# Mutating a minibinder against a prolyl 4-hydroxylase domain protein

The target is a prolyl 4-hydroxylase alpha subunit Fe(2+) 2OG dioxygenase domain-containing protein from a marine metagenome.

Target sequence: MEEFNDLISCPTAHQVSYEIMHSGEMLYDLEQMTGISGLLPDPHLVGAGFSIFRDGSYLGPHYDFNWNDRLRLHRKLTSLLFITPGWKEEWGGHHELWTNSPDKDKNAKKAYSHVPLFNRFYIDENVKKGPYHAVSKVNCPDEVEGRCAIRFFYYISSSEYDPNDPPHKSIYTTNEYTHNKLYEEEYNKS

Starting binder: MKLRSKPIARRKKVGGILVVEVDFGVDEEDVIEAMKNVEDPSQKFRILKSLLEFLDEEEIIDE

This is the structural model for those sequences.
Amino acid sequence: MEEFNDLISCPTAHQVSYEIMHSGEMLYDLEQMTGISGLLPDPHLVGAGFSIFRDGSYLGPHYDFNWNDRLRLHRKLTSLLFITPGWKEEWGGHHELWTNSPDKDKNAKKAYSHVPLFNRFYIDENVKKGPYHAVSKVNCPDEVEGRCAIRFFYYISSSEYDPNDPPHKSIYTTNEYTHNKLYEEEYNKS
Amino acid sequence: MKLRSKPIARRKKVGGILVVEVDFGVDEEDVIEAMKNVEDPSQKFRILKSLLEFLDEEEIIDE
């Protein structure tokens, strides 16, 4: 097994965030890749940082908050950098996009699945009442600590956001206790 | 660590949602090999930083 996990244990989520993800170079690259200008980071790291889903963990379809009260900015982008060496498709932990919550709509379906392969970078756009996204159940070997990612949110000013999408918190499906507990574990480790 | 091909950012719409997938054009085994003998945690951070700097060279593909 490679010891790439030392990167996770030594540089803090804050150091990676400030030196890489908040940088002017990163913001410029994100604008070039998405065609969205005026992107701003959150120096307080609300909902951001390192995350790990250990063997047997999952997160059902949900969508995240759309407004940062402290910054008074609208959430526009989510980015994920997957950092578990040797991750395999059959281990699960896929980043999924859903048409709705299957708990609310029996016709809800998984529209997209991204394998969290080591060293893959993924970006999606926040939309009104979405995107519904999930993490598929992790089934990794005991020697693998889990599905690790650096998650980061980027924002735009209210003058460029839809005024008909009022501020809301993250919206979970039926199993909110499990979802909130996984979230708490993720942030308490950063 | 070196590029095997130019980094590619693939832009697509999934149910009206913008998604961008980035392939850095670096073989996973090369990144792992660069990391395996590094004892200094700050060197592992610099390798990650250098990887993300490849985004300046990316080719953008609309799907």

All structures and binding outcomes here are computer predictions, not measurements.

## 1. A9D and I17V

Predicted affinity for the A9D/I17V mutant drops sharply. In the starting binder, A9 on the first strand rests against target M33, and I17 on the second meets target V127 and P131. Aspartate puts a charge beside methionine, while valine shortens a hydrophobic contact. Either could hurt, but the mutant has no reliable pose to tell us which.

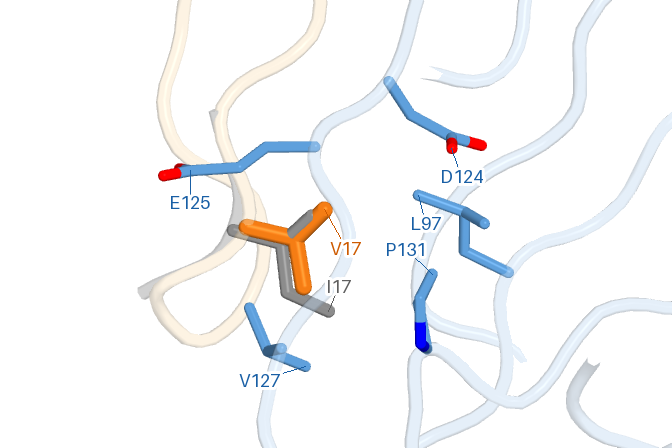
I17V near target E125, V127 and P131, with the old side chain gray, the new one orange and target residues blue. The close-ups each come from a single predicted structure, whose polar contacts are dashed; a bond that most other predictions lack is treated as absent in the text.

## 2. E21H, V31N and L51H

Between the starting binder and the E21H/V31N/L51H mutant, the starting binder is predicted to bind far better. Its E21 hydrogen-bonds to target Y112 and lies against H114, while the helical V31 and L51 touch target F118 and N119, respectively. The mutant cannot be placed with confidence. It may suffer from losing the carboxylate, from making those helical positions polar, or both.

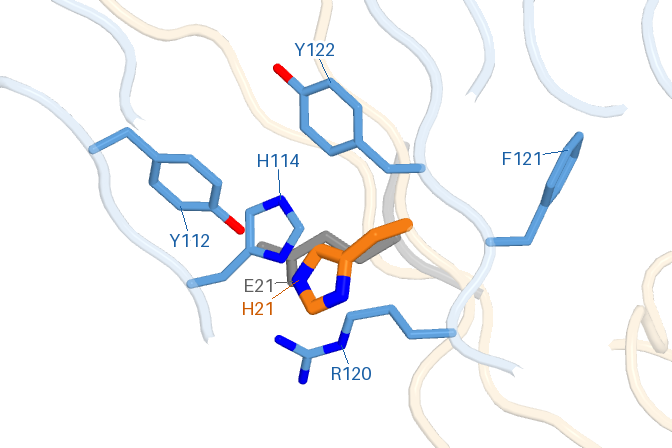
E21H with target Y112, H114 and Y122.

## 3. A9K, V14Y and V19L

Together, A9K, V14Y and V19L are very unfavorable for predicted binding. Binder V14 normally nestles against target L97, A111 and Y112, with binder V19 against Y112 and Y122, and A9 against M33. Every replacement is larger, so crowding along the strands is plausible, though there is no dependable complex to inspect.

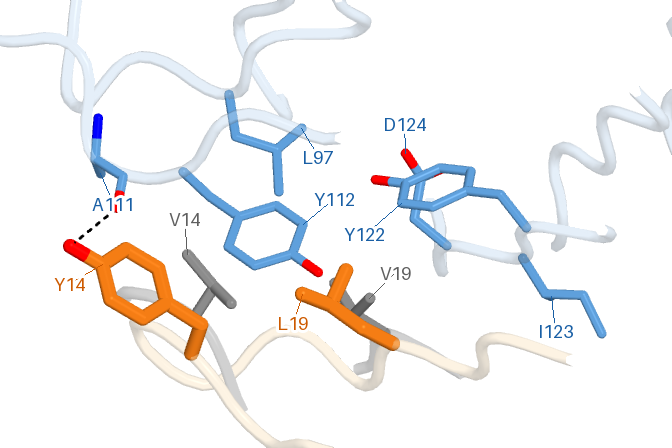
V14Y and V19L with target L97, A111, Y112 and Y122.

## 4. F24L, I32K and F45L

With F24L, I32K and F45L in place, predicted binding stays about level. At loop position 24, leucine keeps target N119 but loses L81 and F121. On the second helix, L45 keeps target Q15 and V16 but lets go of E19 and I20. Binder K32 still touches target P85, as does E28 now. Apparently neither aromatic ring is essential, and the starting binder remains the best design so far.

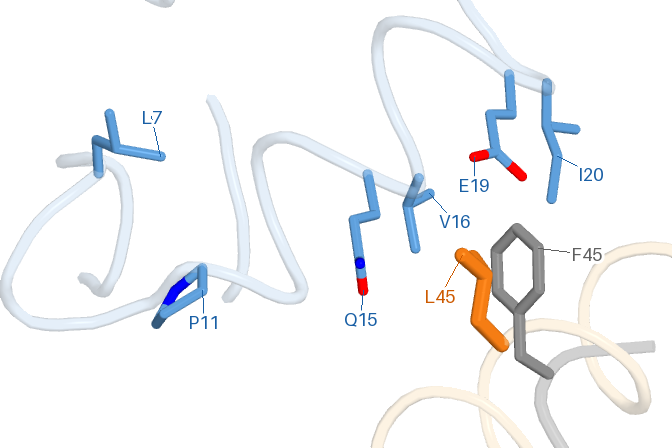
F45L with target Q15, V16, E19 and I20.

## 5. R11K and F24L

In the modelled complex, the R11K/F24L mutant binds about as well as the best design so far. Binder R11 hydrogen-bonds to the backbone of target M33, whereas lysine only grazes that area. L24 again keeps just target N119, and binder L55 slips off M33. These losses seem to cost little, but the mutations are not kept.

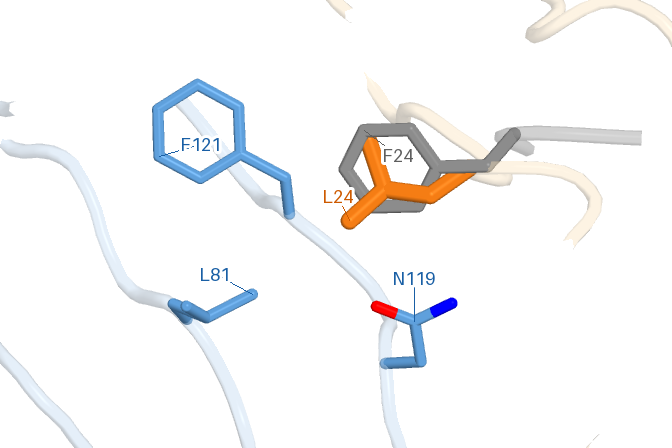
F24L with target L81, N119 and F121.

## 6. V31K, L55F and I60K

Computed affinity falls steeply for the V31K/L55F/I60K mutant, which has no trustworthy pose. Binder L55 ordinarily sits among target M26, D29, M33 and F121, where a rigid ring may not fit. The lysines replace nonpolar contacts, V31 with target F118 and I60 with target Q32. Both mutants that make position 31 polar fare badly, although each carries other changes.

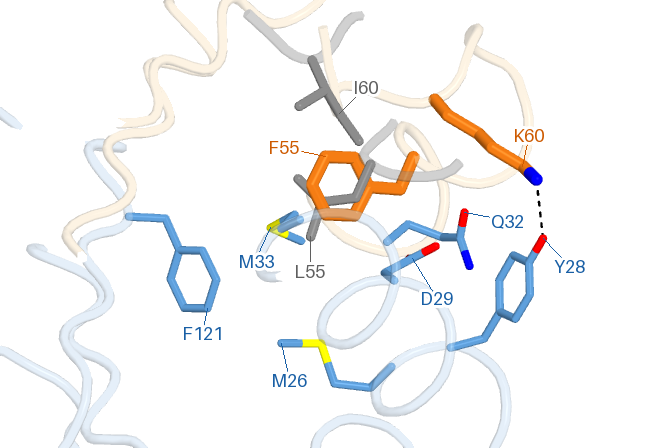
L55F and I60K with target M26, D29, Q32, M33 and F121.

## 7. V14I and F24Y

Set against the V14I/F24Y mutant, the best design so far is the better predicted binder. I14 keeps valine's partners, target L97, A111 and Y112, while Y24 holds target N119 and F121 but loses L81. On the second helix, binder L52 leaves target M26 and L55 leaves M33 and F121. New contacts, including a hydrogen bond from binder E21 to target H114, apparently fail to compensate.

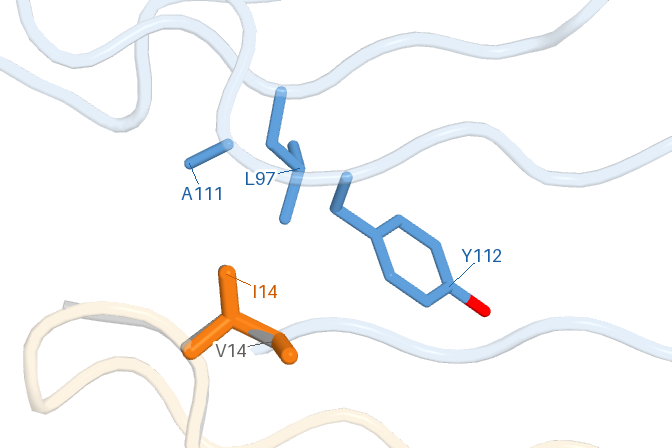
V14I with target L97, A111 and Y112.

## 8. V14I and E28N

The pair V14I and E28N is roughly neutral for predicted binding and is not kept. I14 again preserves its contacts. On the first helix, N28 trades glutamate's hydrogen bond to the target G86 backbone for bonds to N119 and the F118 backbone. Since V14I is tolerated here, F24Y is the likelier culprit in mutant 7, perhaps because its hydroxyl suits the nonpolar surroundings poorly.

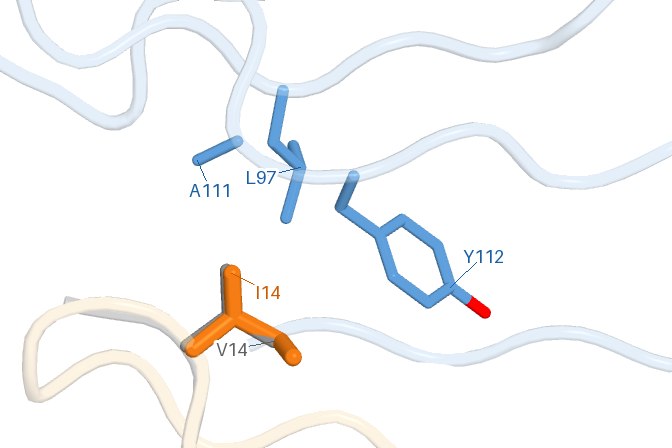
V14I against target L97, A111 and Y112.

## 9. Q43E, F45L and D56R

With Q43E, F45L and D56R, predicted binding rises, making this the best design so far. Binder D56 sat close to the like-charged target D29. Arginine instead lies along E25 and D29 and forms a salt bridge with E25, and binder E58 no longer crowds D29. L45 touches target Q15, V16 and E19, while position 43 has no steady contact before or after. The charge reversal is the most persuasive explanation, though it is not tested alone. All three mutations carry forward.

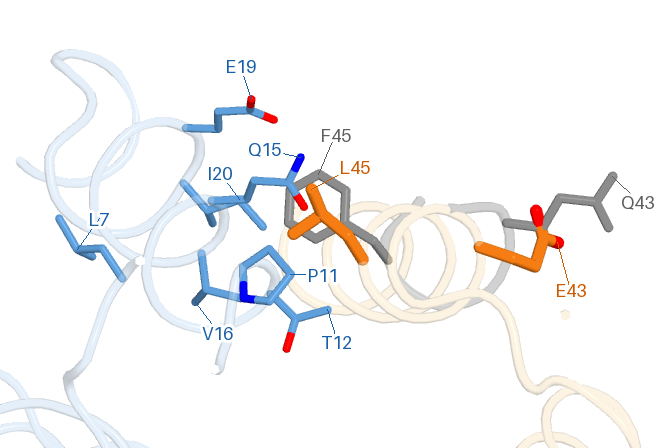
F45L and Q43E with target T12, Q15, V16 and E19.

## 10. E28N, I32T and I60L

Modelling has the E28N/I32T/I60L mutant binding much less favorably than the best design so far, with no convincing pose. E28N was tolerated earlier, and binder I60 now only brushes target Q32 and M33. Suspicion therefore falls on threonine, a poor helix former, replacing I32 against target P85. Lysine was accepted there, so a short side chain or the combination with N28 is a likelier problem than polarity alone.

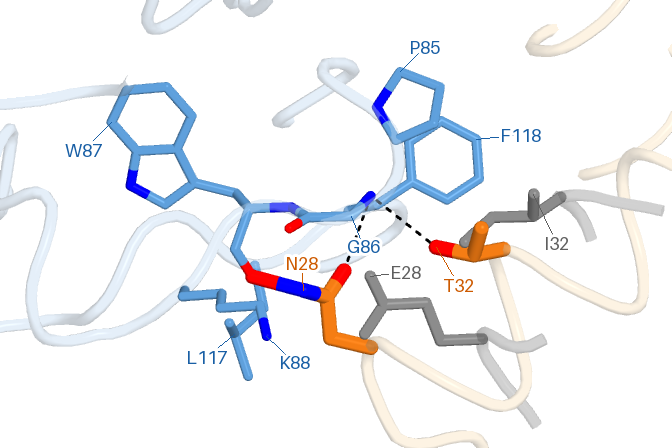
E28N and I32T with target P85, G86 and F118.

## 11. R11W, V20L and R56F

The R11W/V20L/R56F mutant shows a large drop in predicted affinity. It gives up the side chains that hydrogen-bond to the target M33 backbone and form the salt bridge with target E25. It also changes binder V20, which pairs backbone to backbone with target I123, to a residue less inclined to form strands. With the pose uncertain, I cannot separate these effects.

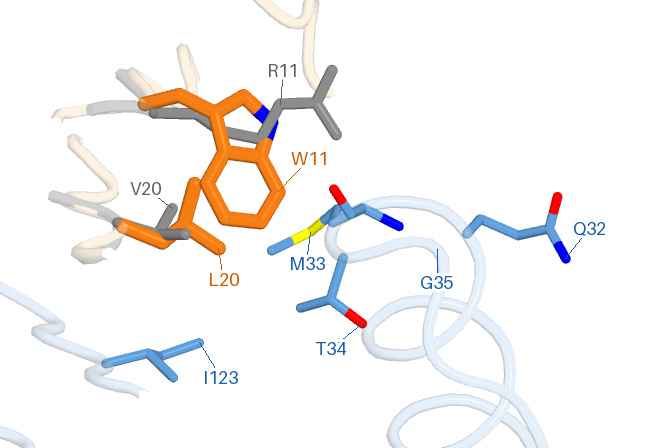
V20L and R11W with target M33, T34 and I123.

## 12. L18A and L52S

Compared with the L18A/L52S mutant, the best design so far is expected to bind far better. A18 keeps the backbone hydrogen bond to target E125 but no longer reaches T34. Binder L52 lay against target I20, M26 and L81, whereas serine scarcely reaches the surface. Binder V19, L48 and L55 also lose contacts. Strand pairing alone seems insufficient once this hydrophobic bulk is gone.

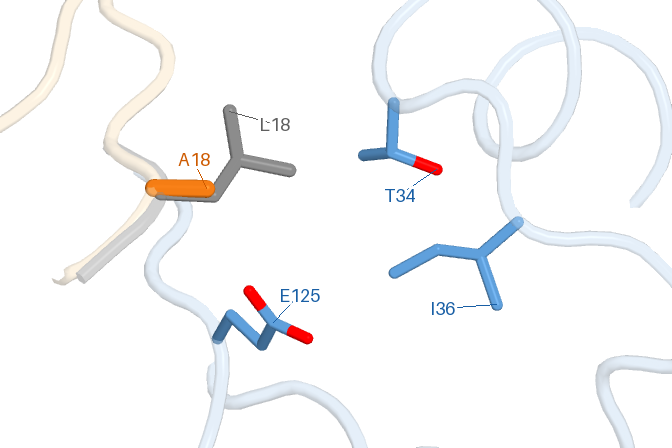
L18A with target T34, I36 and E125.

## 13. P41K and L55Q

P41K with L55Q is unfavorable for predicted binding. Position 41 only skims target T12 as either residue, but Q55 abandons leucine's contacts with target M26, D29, M33 and F121. The neighboring binder F54 moves onto M26, D29 and M33, which suggests that this greasy patch prefers a nonpolar partner. The substitute does not appear to make up for the leucine.

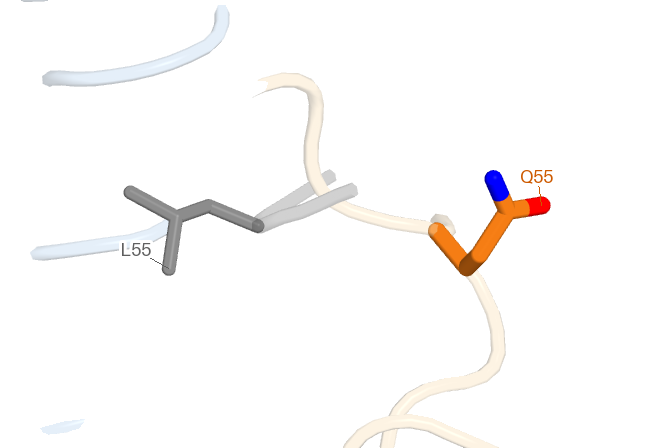
L55Q, with the old binder laid onto the new pose and no target residue near enough to draw.

## 14. V22Y and R56H

Once V22Y and R56H are introduced, predicted binding falls. Binder Y22 keeps its strand pairing with target F121 and reaches M33, but binder L55 loses both of those residues, as though displaced by the ring. H56 hydrogen-bonds to the target E25 backbone without arginine's salt bridge, and binder E58 again approaches target D29. Crowding and poorer charge matching may both contribute.

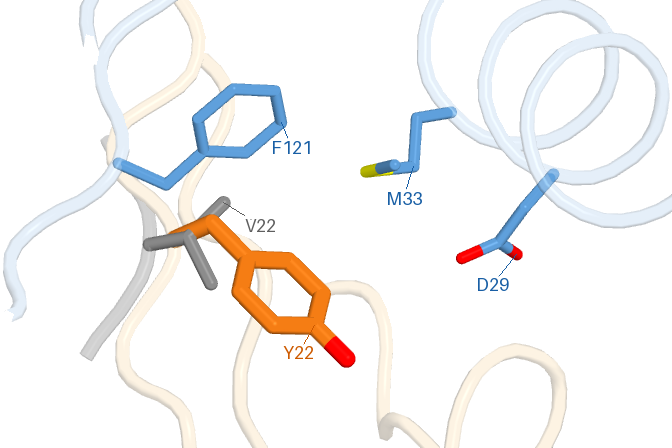
V22Y with target D29, M33 and F121.

## 15. N37K and E58A

In the computed complex, the N37K/E58A mutant binds more favorably than the best design so far and takes its place. Neither new side chain makes a steady target contact, and loop position 58 actually gives up touching target M33. Elsewhere, binder P41 settles onto target D6 and L7, and L18 adds a hydrogen bond to E125. The contacts do not clearly explain the gain, but both mutations make the binder less negative, which may suit this acidic target.

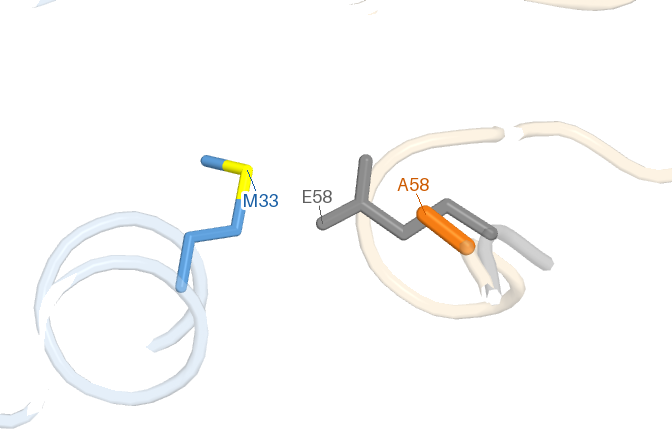
E58A beside target M33.

## 16. V20I, L45A and I60K

Predicted affinity for the V20I/L45A/I60K mutant is about unchanged, so it is not adopted. Binder I20 preserves the pairing with target I123 and adds M33 and T34, while K60 hydrogen-bonds to the target Q32 backbone. A45 touches only target Q15, surrendering the A13, V16 and F50 contacts that leucine had by this stage. Gains and losses may simply cancel.

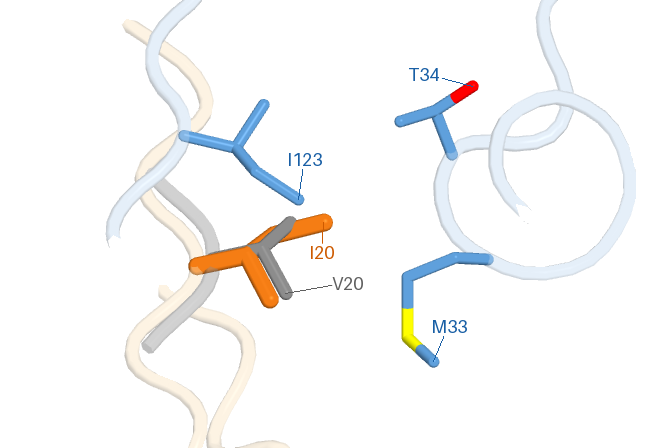
V20I with target M33, T34 and I123.

## The best design and what the target wants

Mutant 15 is the best overall. It carries N37K, Q43E, F45L, D56R and E58A, and is predicted to bind far better than the starting binder, with a confidently modelled interface.

Final binder: MKLRSKPIARRKKVGGILVVEVDFGVDEEDVIEAMKKVEDPSEKLRILKSLLEFLREAEIIDE

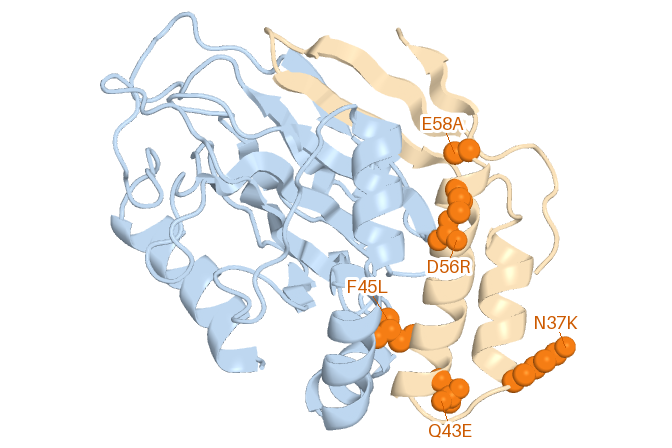
The final complex, with the target pale blue, the binder pale orange and side chains that differ from the start as orange spheres.

The predictions favor a binder strand whose L18, V20 and V22 pair through their backbones with target E125, I123 and F121. Binder V14, I17 and V19 add aliphatic packing alongside, and E21 hydrogen-bonds to target Y112. Isoleucine appears acceptable at 14 and 20, whereas mutants with tyrosine at 14 or 22, or a charge at 9, do worse.

They also favor leucines at binder 52 and 55 over target M26 and F121, and a nonpolar V31 against target F118. Mutants that make these positions polar all lose ground, though always alongside other changes. Binder 24 accepts phenylalanine or leucine, with tyrosine suspect, and 45 tolerates smaller side chains.

Around that core, the predictions favor positive charge facing the target's acidic helices. In the final model, binder R56 forms its salt bridge with target D29, while K44 pairs with target E3 and R46 with target E19. Keep the strand pairing and the leucines, and avoid acidic side chains near target D29.